# Fitting a helical minibinder to a Bacteriovorax receiver domain

A protein surface that mixes aromatic and aliphatic side chains with charges and exposed backbone poses a chemical problem: a binder has to cover the greasy parts without leaving buried polar groups unpaired. The site here, on a response regulator receiver domain protein from an unclassified Bacteriovorax, is such a surface.

Target sequence: MIFSRPFRIVIIDDDESILNLLWKYLSQISGDEITFSAFTEPEEAMAFVEQHQVHIVITDLHLEDRNGADIITRCLKMEKGIQVIALSGDDRLLTAIDCFNRGAKYFLNKPVDKEAFQETIKSCVDFLDLWHKLLKNKLSSQSSRSKNEEEDKEKKEELALN

Starting 80-residue minibinder: QSVKEEMIDSIIKRAEKAINKFENSPADKDNEVAKFLIGPLKKLAKLLKGSKASDFSLQQLADFRTMARFAAVTLKELAQ

Predicted complex (target, then binder):
């Protein structure tokens, strides 16, 4: 299932110092069974994403001659439930709007603030965990008519809609 | 805000596609997890149809889109 552990996070940035910094931030996030993979080359990253269940992709927008916005579009076209976070040194509103239009869940400015980054990743992981918990008992009792998980699901979605 | 309108339309389209597929599939109608997911999708589509783009931030719409996508992918996986 697309919300099952281990959760796999991919980082894409052609600047190795950025990859090392983000790796350090990710390593500090508490949570079981989370794995990271970092790539300086976008096509290597995309081959990895095609071959594995990747849950979260963090991509720089300024990769090679093509901007990382194509990475957003490609990840979403896979229809694998990938949550995409865009990183940009360009803080203009139009850049953020384009990322959201392409399907990004979050947009973060460089230089990357540690707390904002870790909170964004935790939000993505918490979403996956909540879906796992809500559906876990329902999947194991599929032949029975249990209503308890249905009430929890509706409560979560009401809160998210408000 | 044309981007917000496009996001709303996309979310509604995805939710309605999943709902229609569920209602036209006898095997899916007997699946308790599929039944559990369809209600929230219907509520989301109804909310967005009754709202203006200005009622939501881009982040709120991205969150709704994530929810709709996860439900649709989950339903597709269960149908296999």
């Amino acid at each position: 299932m697309i919300f099952s552990r281990p959760f796999r996070i991919v980082i894409i940035d052609d600047d190795e110092s950025i990859l090392n910094l983000l790796w350090k931030y990710l390593s500090q996030i508490s949570g079981d069974e989370i794995t990271f993979s970092a790539f300086t080359e976008p096509e290597e990253a995309m081959a990895f994403v095609e071959q594995h269940q990747v849950h979260i992709v963090i991509t720089d927008l300024h990769l090679e001659d093509r901007n990382g916005a194509d990475i957003i579009t490609r990840c979403l076209k896979m229809e694998k439930g990938i949550q995409v976070i865009a990183l940009s040194g360009d803080d203009r509103l139009l850049t953020a709007i384009d990322c959201f239009n392409r399907g990004a869940k979050y947009f973060l400015n460089k230089p990357v603030d540690k707390e904002a980054f870790q909170e964004t990743i935790k939000s993505c992981v918490d979403f996956l965990d909540l879906w796992h918990k809500l559906l876990k008992n329902k999947l194991s009792s599929q032949s029975s008519r249990s209503k308890n998980e249905e009430e929890d699901k509706e409560k979560k979605e009401e809160l998210a809609l408000n | 805000q044309s981007v917000k309108e496009e996001m709303i339309d996309s979310i509604i389209k995805r939710a309605e596609k999943a709902i229609n597929k569920f209602e036209n599939s006898p095997a899916d109608k007997d699946n308790e997890v599929a039944k559990f997911l369809i209600g929230p999708l219907k509520k989301l589509a109804k909310l967005l149809k009754g709202s203006k783009a200005s009622d939501f931030s881009l982040q709120q719409l991205a969150d709704f889109r994530t929810m709709a996508r996860f439900a649709a992918v989950t339903l597709k996986e269960l149908a296999q």

All structures and outcomes below are computed, and none has been confirmed by experiment. At the start, binder helix 4 runs across the target from F100 to I2, helix 3 lies against the stretch from W131 to K153, and helix 1 touches I97 and N101. Each step makes one or two substitutions in the binder and is compared with the running best.

## Helix 4 and its flanks

The first step, A72Q in helix 4, is computed to be strongly favorable and becomes the running best. Alanine has no steady target contact, and glutamine only grazes target E79. Its binder neighbors gain packing, A71 against target W131 and V73 against target F3, so the benefit may come from how the helix settles.

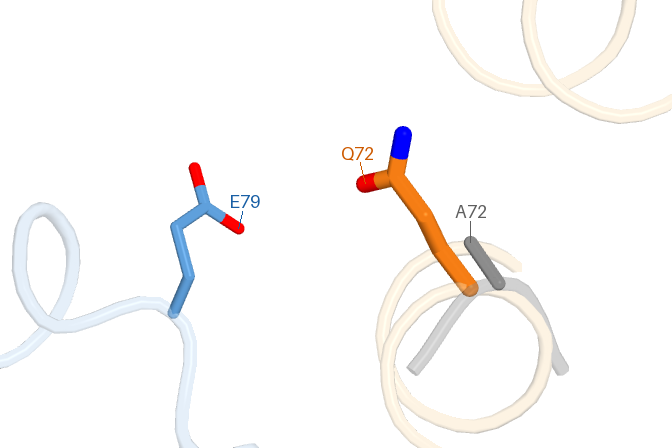
A72Q beside target E79, with the old side chain in gray, the new one in orange and target residues in blue. In every panel, a dashed line is a polar contact in that particular model; the description keeps to bonds found in a majority of the models.

With P40G in helix 3 and D63Y in helix 4, predicted affinity is lower, and both are dropped. D63 only brushes target K105, whereas tyrosine rests against K105, F127 and L159. Glycine adds just a faint touch on target K156, and binder V73 leaves target F3 and K80. Either a bulky ring displacing helix 4 or a flexible glycine loosening helix 3 could be responsible.

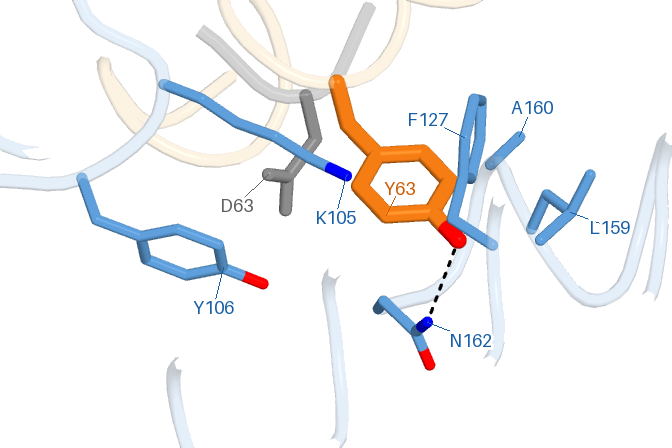
D63Y among target K105, Y106, F127 and L159.

Combining R14I in helix 1 with T74V in helix 4 leaves predicted affinity about the same, and neither is kept. Valine extends threonine's contact with target L135 to I2, F3 and W131. Isoleucine gives up the salt bridge to target E79, but binder K76 forms one instead, which may compensate.

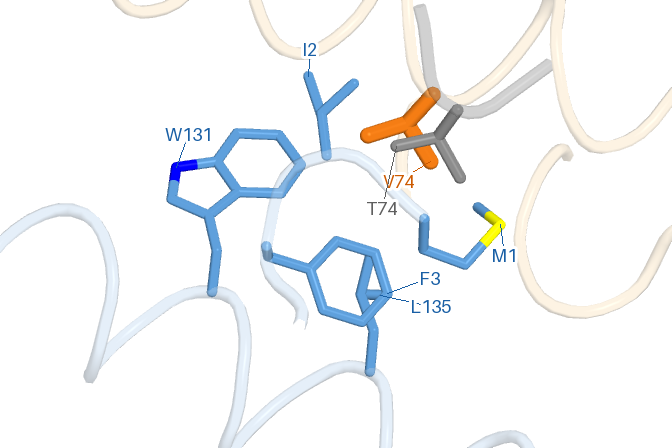
T74V with target I2, F3, W131 and L135.

The pair P40V and M67N is predicted to be helpful and joins the running best. In helix 4, asparagine preserves methionine's packing against target W131 and adds a hydrogen bond to it. Tryptophan is largely hydrophobic, but its ring NH can donate to a polar partner. Position 40 has no steady contact before or after, though replacing proline restores a backbone NH and may steady helix 3. The credit cannot be divided.

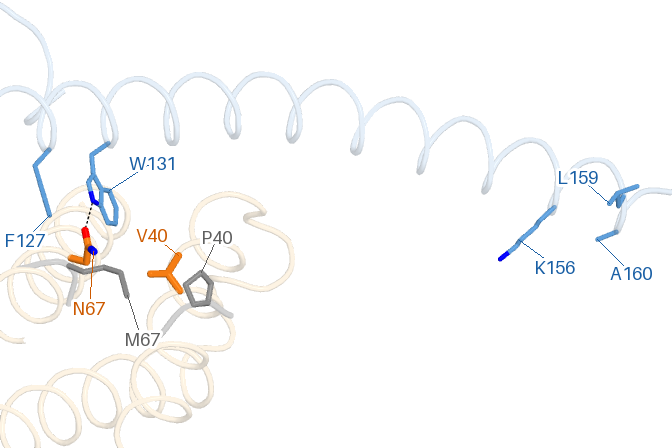
M67N and P40V with target F127, W131, K156, L159 and A160.

## Around target W131 and the neighboring charges

F70M, in helix 4, makes the design much less likely to bind, by the model, so phenylalanine stays. Its ring sits among target F3, G81, Q83, F127, L128 and W131, and methionine loses G81 and L128. A thin, flexible chain probably fills this aromatic pocket less well than a flat ring.

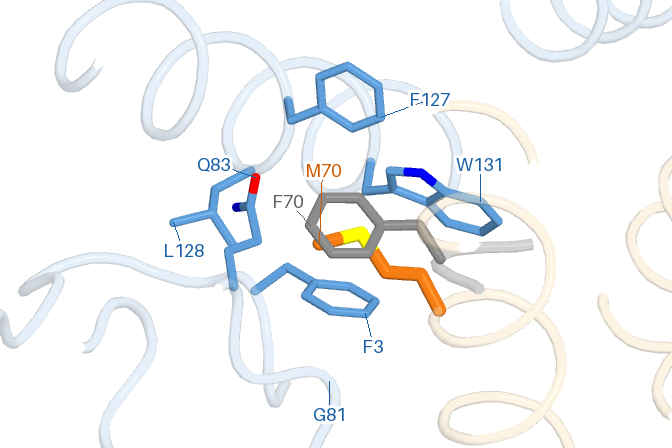
F70M among target F3, G81, Q83, F127, L128 and W131.

Next come E32K in helix 3 and A71V in helix 4, which are computed to be unfavorable and are discarded. Lysine trades glutamate's salt bridge with target R145 for a hydrogen bond to the backbone of target S141. Valine meets target W131 as alanine does, but binder N67 loses its packing there. Charge reversal and crowding are both plausible causes.

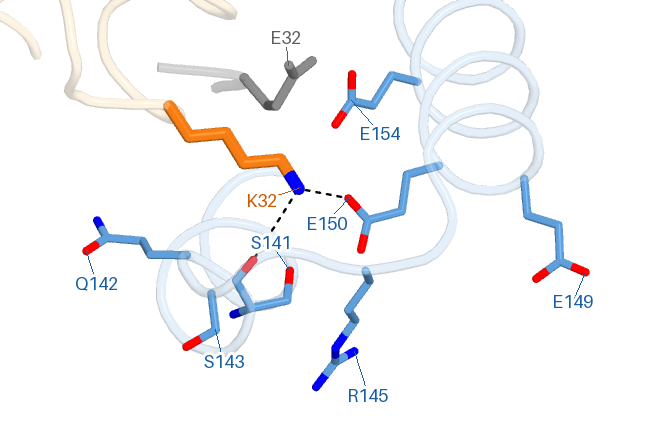
E32K near target S141, Q142 and R145.

L37R in helix 3, together with A71M, is predicted to be very harmful, and the running best stands. Both original residues lie against target W131. The variant cannot be placed reliably, so its contacts are unknown, though a charge and a longer side chain may be hard to accommodate beside that ring.

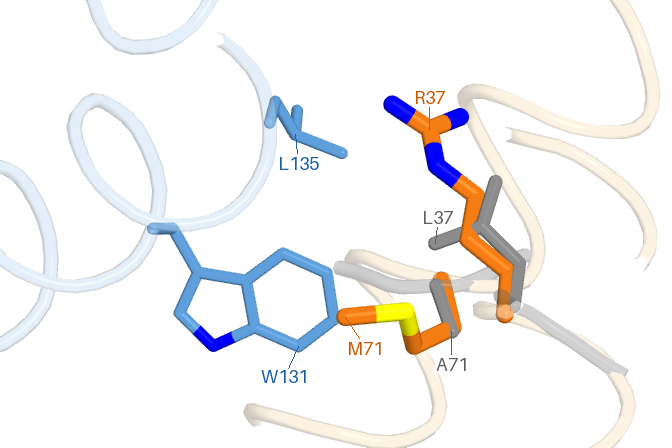
L37R and A71M laid onto the earlier design's pose, with target W131 and L135.

The step R14K is predicted to be harmless, but brings no gain and is not retained. Lysine keeps the positive charge yet loses arginine's salt bridge to target E79. Binder K76 again takes over, suggesting that this glutamate can be served from more than one position.

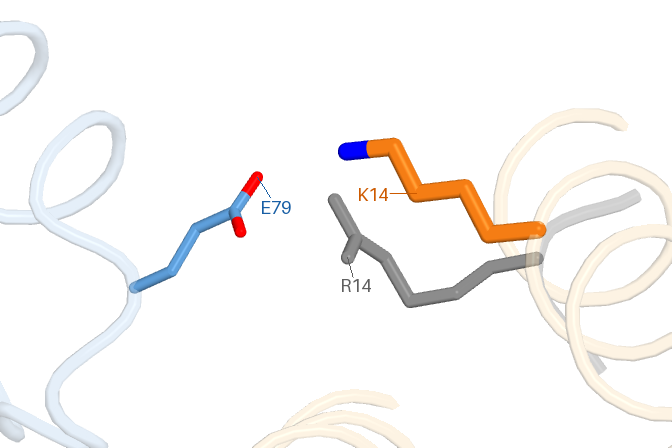
R14K beside target E79.

Predicted affinity is lower when T66S and F70M are made together in helix 4, and neither carries forward. Serine keeps target K105 and F127 but loses threonine's contact with Q83, while methionine lacks the ring's contacts with Q83 and L128. Both side chains are smaller, which probably leaves this patch underfilled.

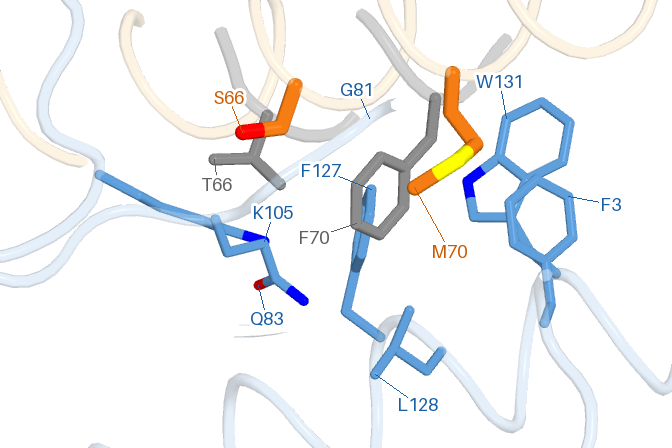
T66S and F70M with target Q83, K105, F127, L128 and W131.

## Along helices 1, 3 and 4

E6I, in helix 1, is computed to be neutral and is set aside. Glutamate only skims target N101, and isoleucine finds no steady partner. Extra hydrophobic surface presumably offers little where it does not reach the target.

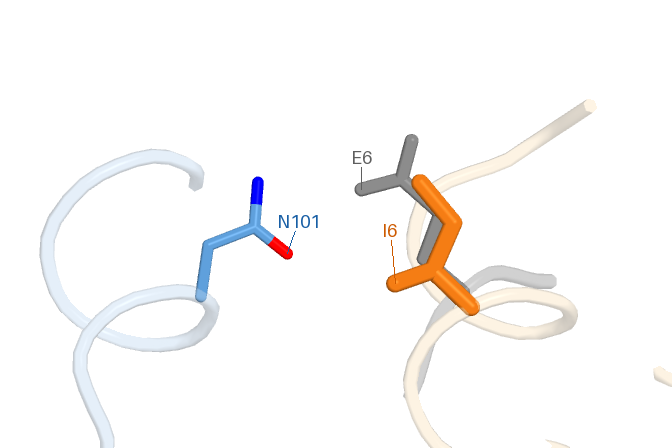
E6I near target N101.

With A62L and F70W in helix 4, the design is far less likely to bind, by the model, and both are rejected. A62 fits against target F100 and K105, and F70 occupies the aromatic pocket. No dependable arrangement emerges for the variant. Overfilling either spot is a reasonable guess, but there are no new contacts to check it against.

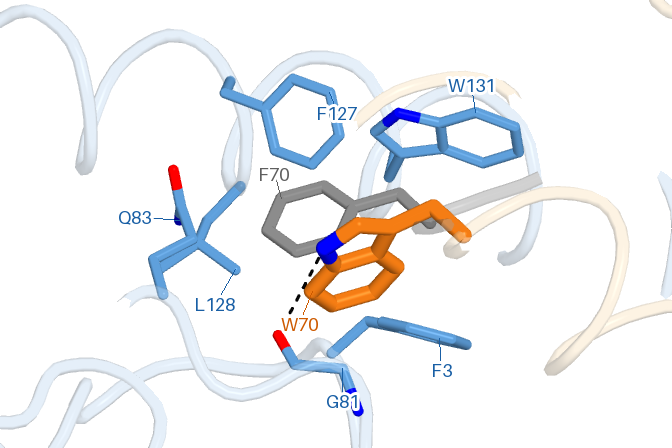
F70W with target F3, G81, Q83, F127, L128 and W131.

Predicted affinity hardly moves with V3T in helix 1, so valine remains. Threonine has a similar branched shape and holds on to target I97 while letting go of N101. Elsewhere, binder K43 gains a salt bridge to target E157, and these changes may balance.

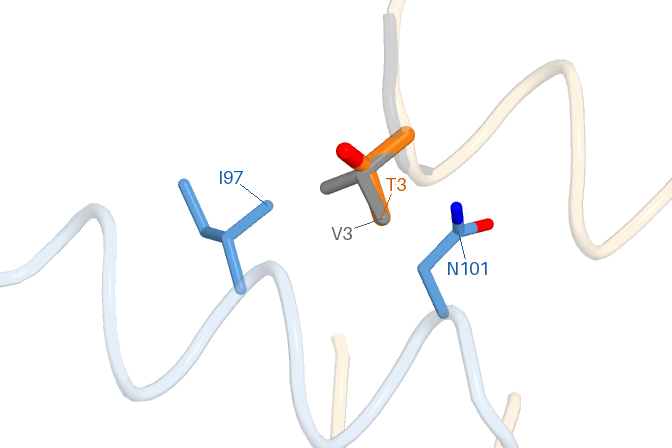
V3T beside target I97 and N101.

E32M is predicted to make little difference and is not adopted. The salt bridge to target R145 and the contact with Q142 give way to packing against target N148. The bridge thus looks dispensable, as is common for ion pairs that compete with water.

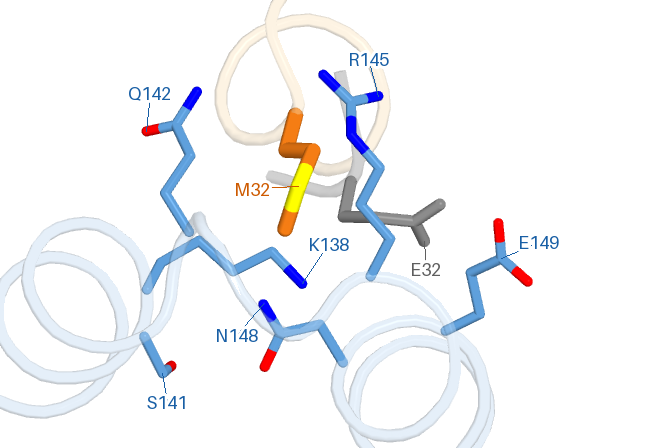
E32M with target Q142, R145 and N148.

Pairing M7Q in helix 1 with E32V is computed to be about neutral, leaving the running best unchanged. Glutamine replaces a light touch on target F100 with a hydrogen bond to N101. Valine loses the bridge to target R145 and merely brushes K138, again suggesting that position 32 tolerates an uncharged residue.

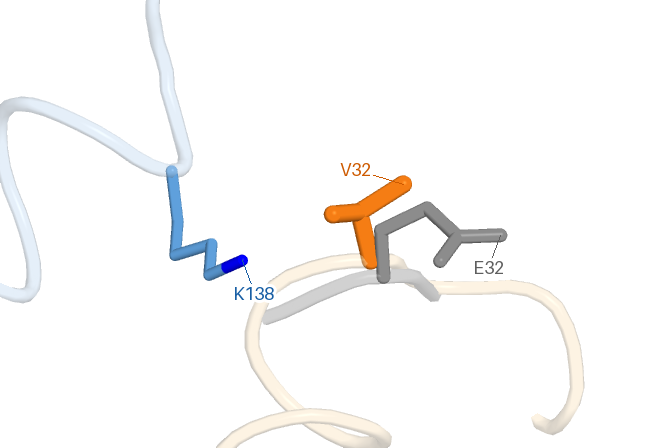
E32V near target K138, with the old binder laid onto the new pose.

## Helix 4 and the target's aromatic rings

N67D with F70Y is computed to be strongly unfavorable, and the pair is dropped. Aspartate still hydrogen bonds to target W131, and tyrosine keeps most of the ring's contacts while hydrogen bonding to target Q83. Salt bridges to target E79 and R145 disappear, but earlier steps tolerate each loss, so the contacts explain little. One possibility is the cost of stripping water from a carboxylate and a hydroxyl in hydrophobic surroundings.

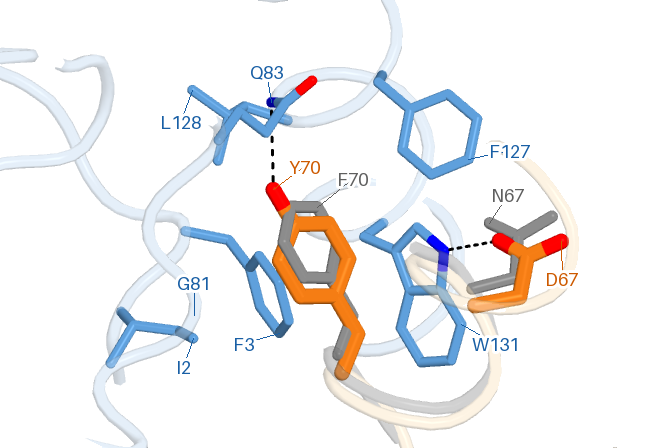
N67D and F70Y with target F3, Q83, F127, L128 and W131.

After E6Q in helix 1 and L58F in helix 4, predicted affinity is higher, and this becomes the running best. Leucine scarcely reaches target F100, whereas phenylalanine lies against both F100 and I97, and binder M7 also settles against F100. Glutamine grazes target N101 just as glutamate does. Fuller coverage of the hydrophobic patch is the likelier explanation, although L58F is not tested alone.

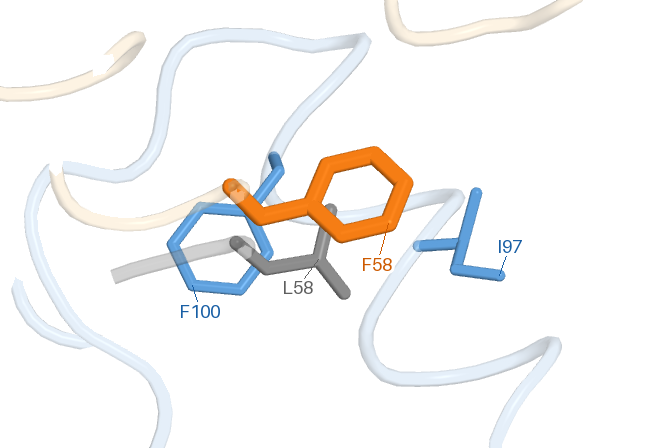
L58F beside target I97 and F100.

On this new background, F70M is predicted to be harmful and is not kept. Methionine reaches all of the ring's target partners except L128, and binder A71 loses target W131. The recurring loss of L128 suggests that methionine leaves part of the pocket empty.

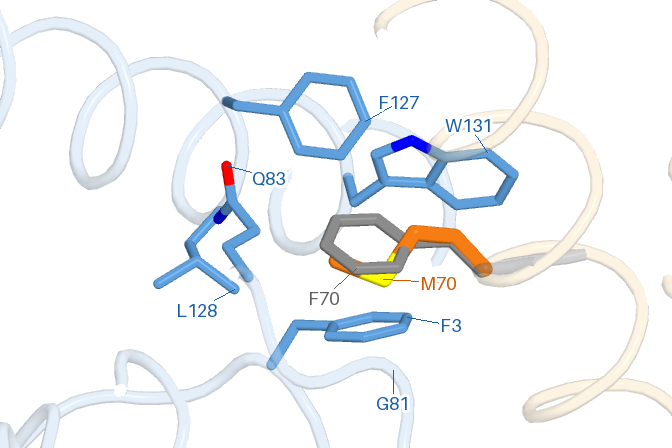
F70M surrounded by target F3, G81, Q83, F127, L128 and W131.

Making F70M together with T74V gives much lower predicted affinity, so the running best holds. Methionine loses target Q83 and L128. Valine keeps target L135 and adds F3, but binder T66 and V73 lose target Q83 and I2, respectively. Extra packing at the pocket's edge apparently cannot replace the ring inside it.

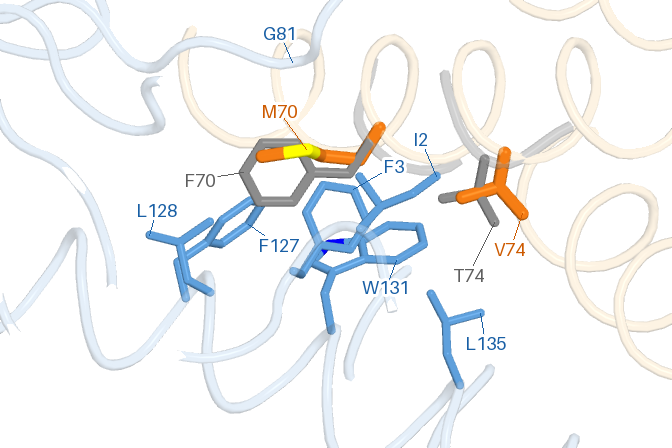
F70M and T74V with target F3, F127, L128, W131 and L135.

## The whole interface

The overall best carries E6Q, P40V, L58F, M67N and A72Q, and its predicted affinity is much higher than that of the starting design.

Final sequence: QSVKEQMIDSIIKRAEKAINKFENSPADKDNEVAKFLIGVLKKLAKLLKGSKASDFSFQQLADFRTNARFAQVTLKELAQ

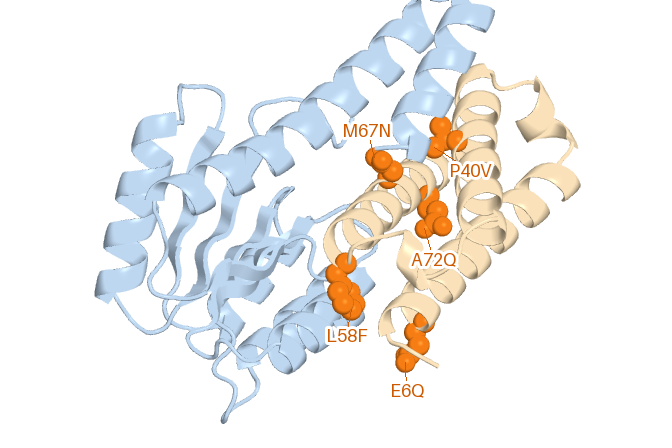
The final complex, with the target in pale blue, the binder in pale orange and side chains that differ from the start as orange spheres.

The predictions favor an interface carried by binder helix 4, with phenylalanine at 70 in the pocket lined by target F3, F127, L128 and W131. They also favor glutamine at 72, whose effect seems indirect. An aromatic ring at 58 against target I97 and F100, a neutral hydrogen-bonding residue at 67 beside target W131, and valine at 40 are each supported as part of a pair. Binder Q59 and R65 hydrogen bond to the target backbone, though neither is varied.

Binder positions 3, 6, 14 and 32 appear more forgiving, and the salt bridges from 14 and 32 can go at little predicted cost. The clearest thing to avoid is methionine at 70. On the less certain evidence of paired substitutions, the predictions also disfavor tyrosine or tryptophan there, charges at 37 or 67 beside target W131, and added bulk at 62, 63 or 71.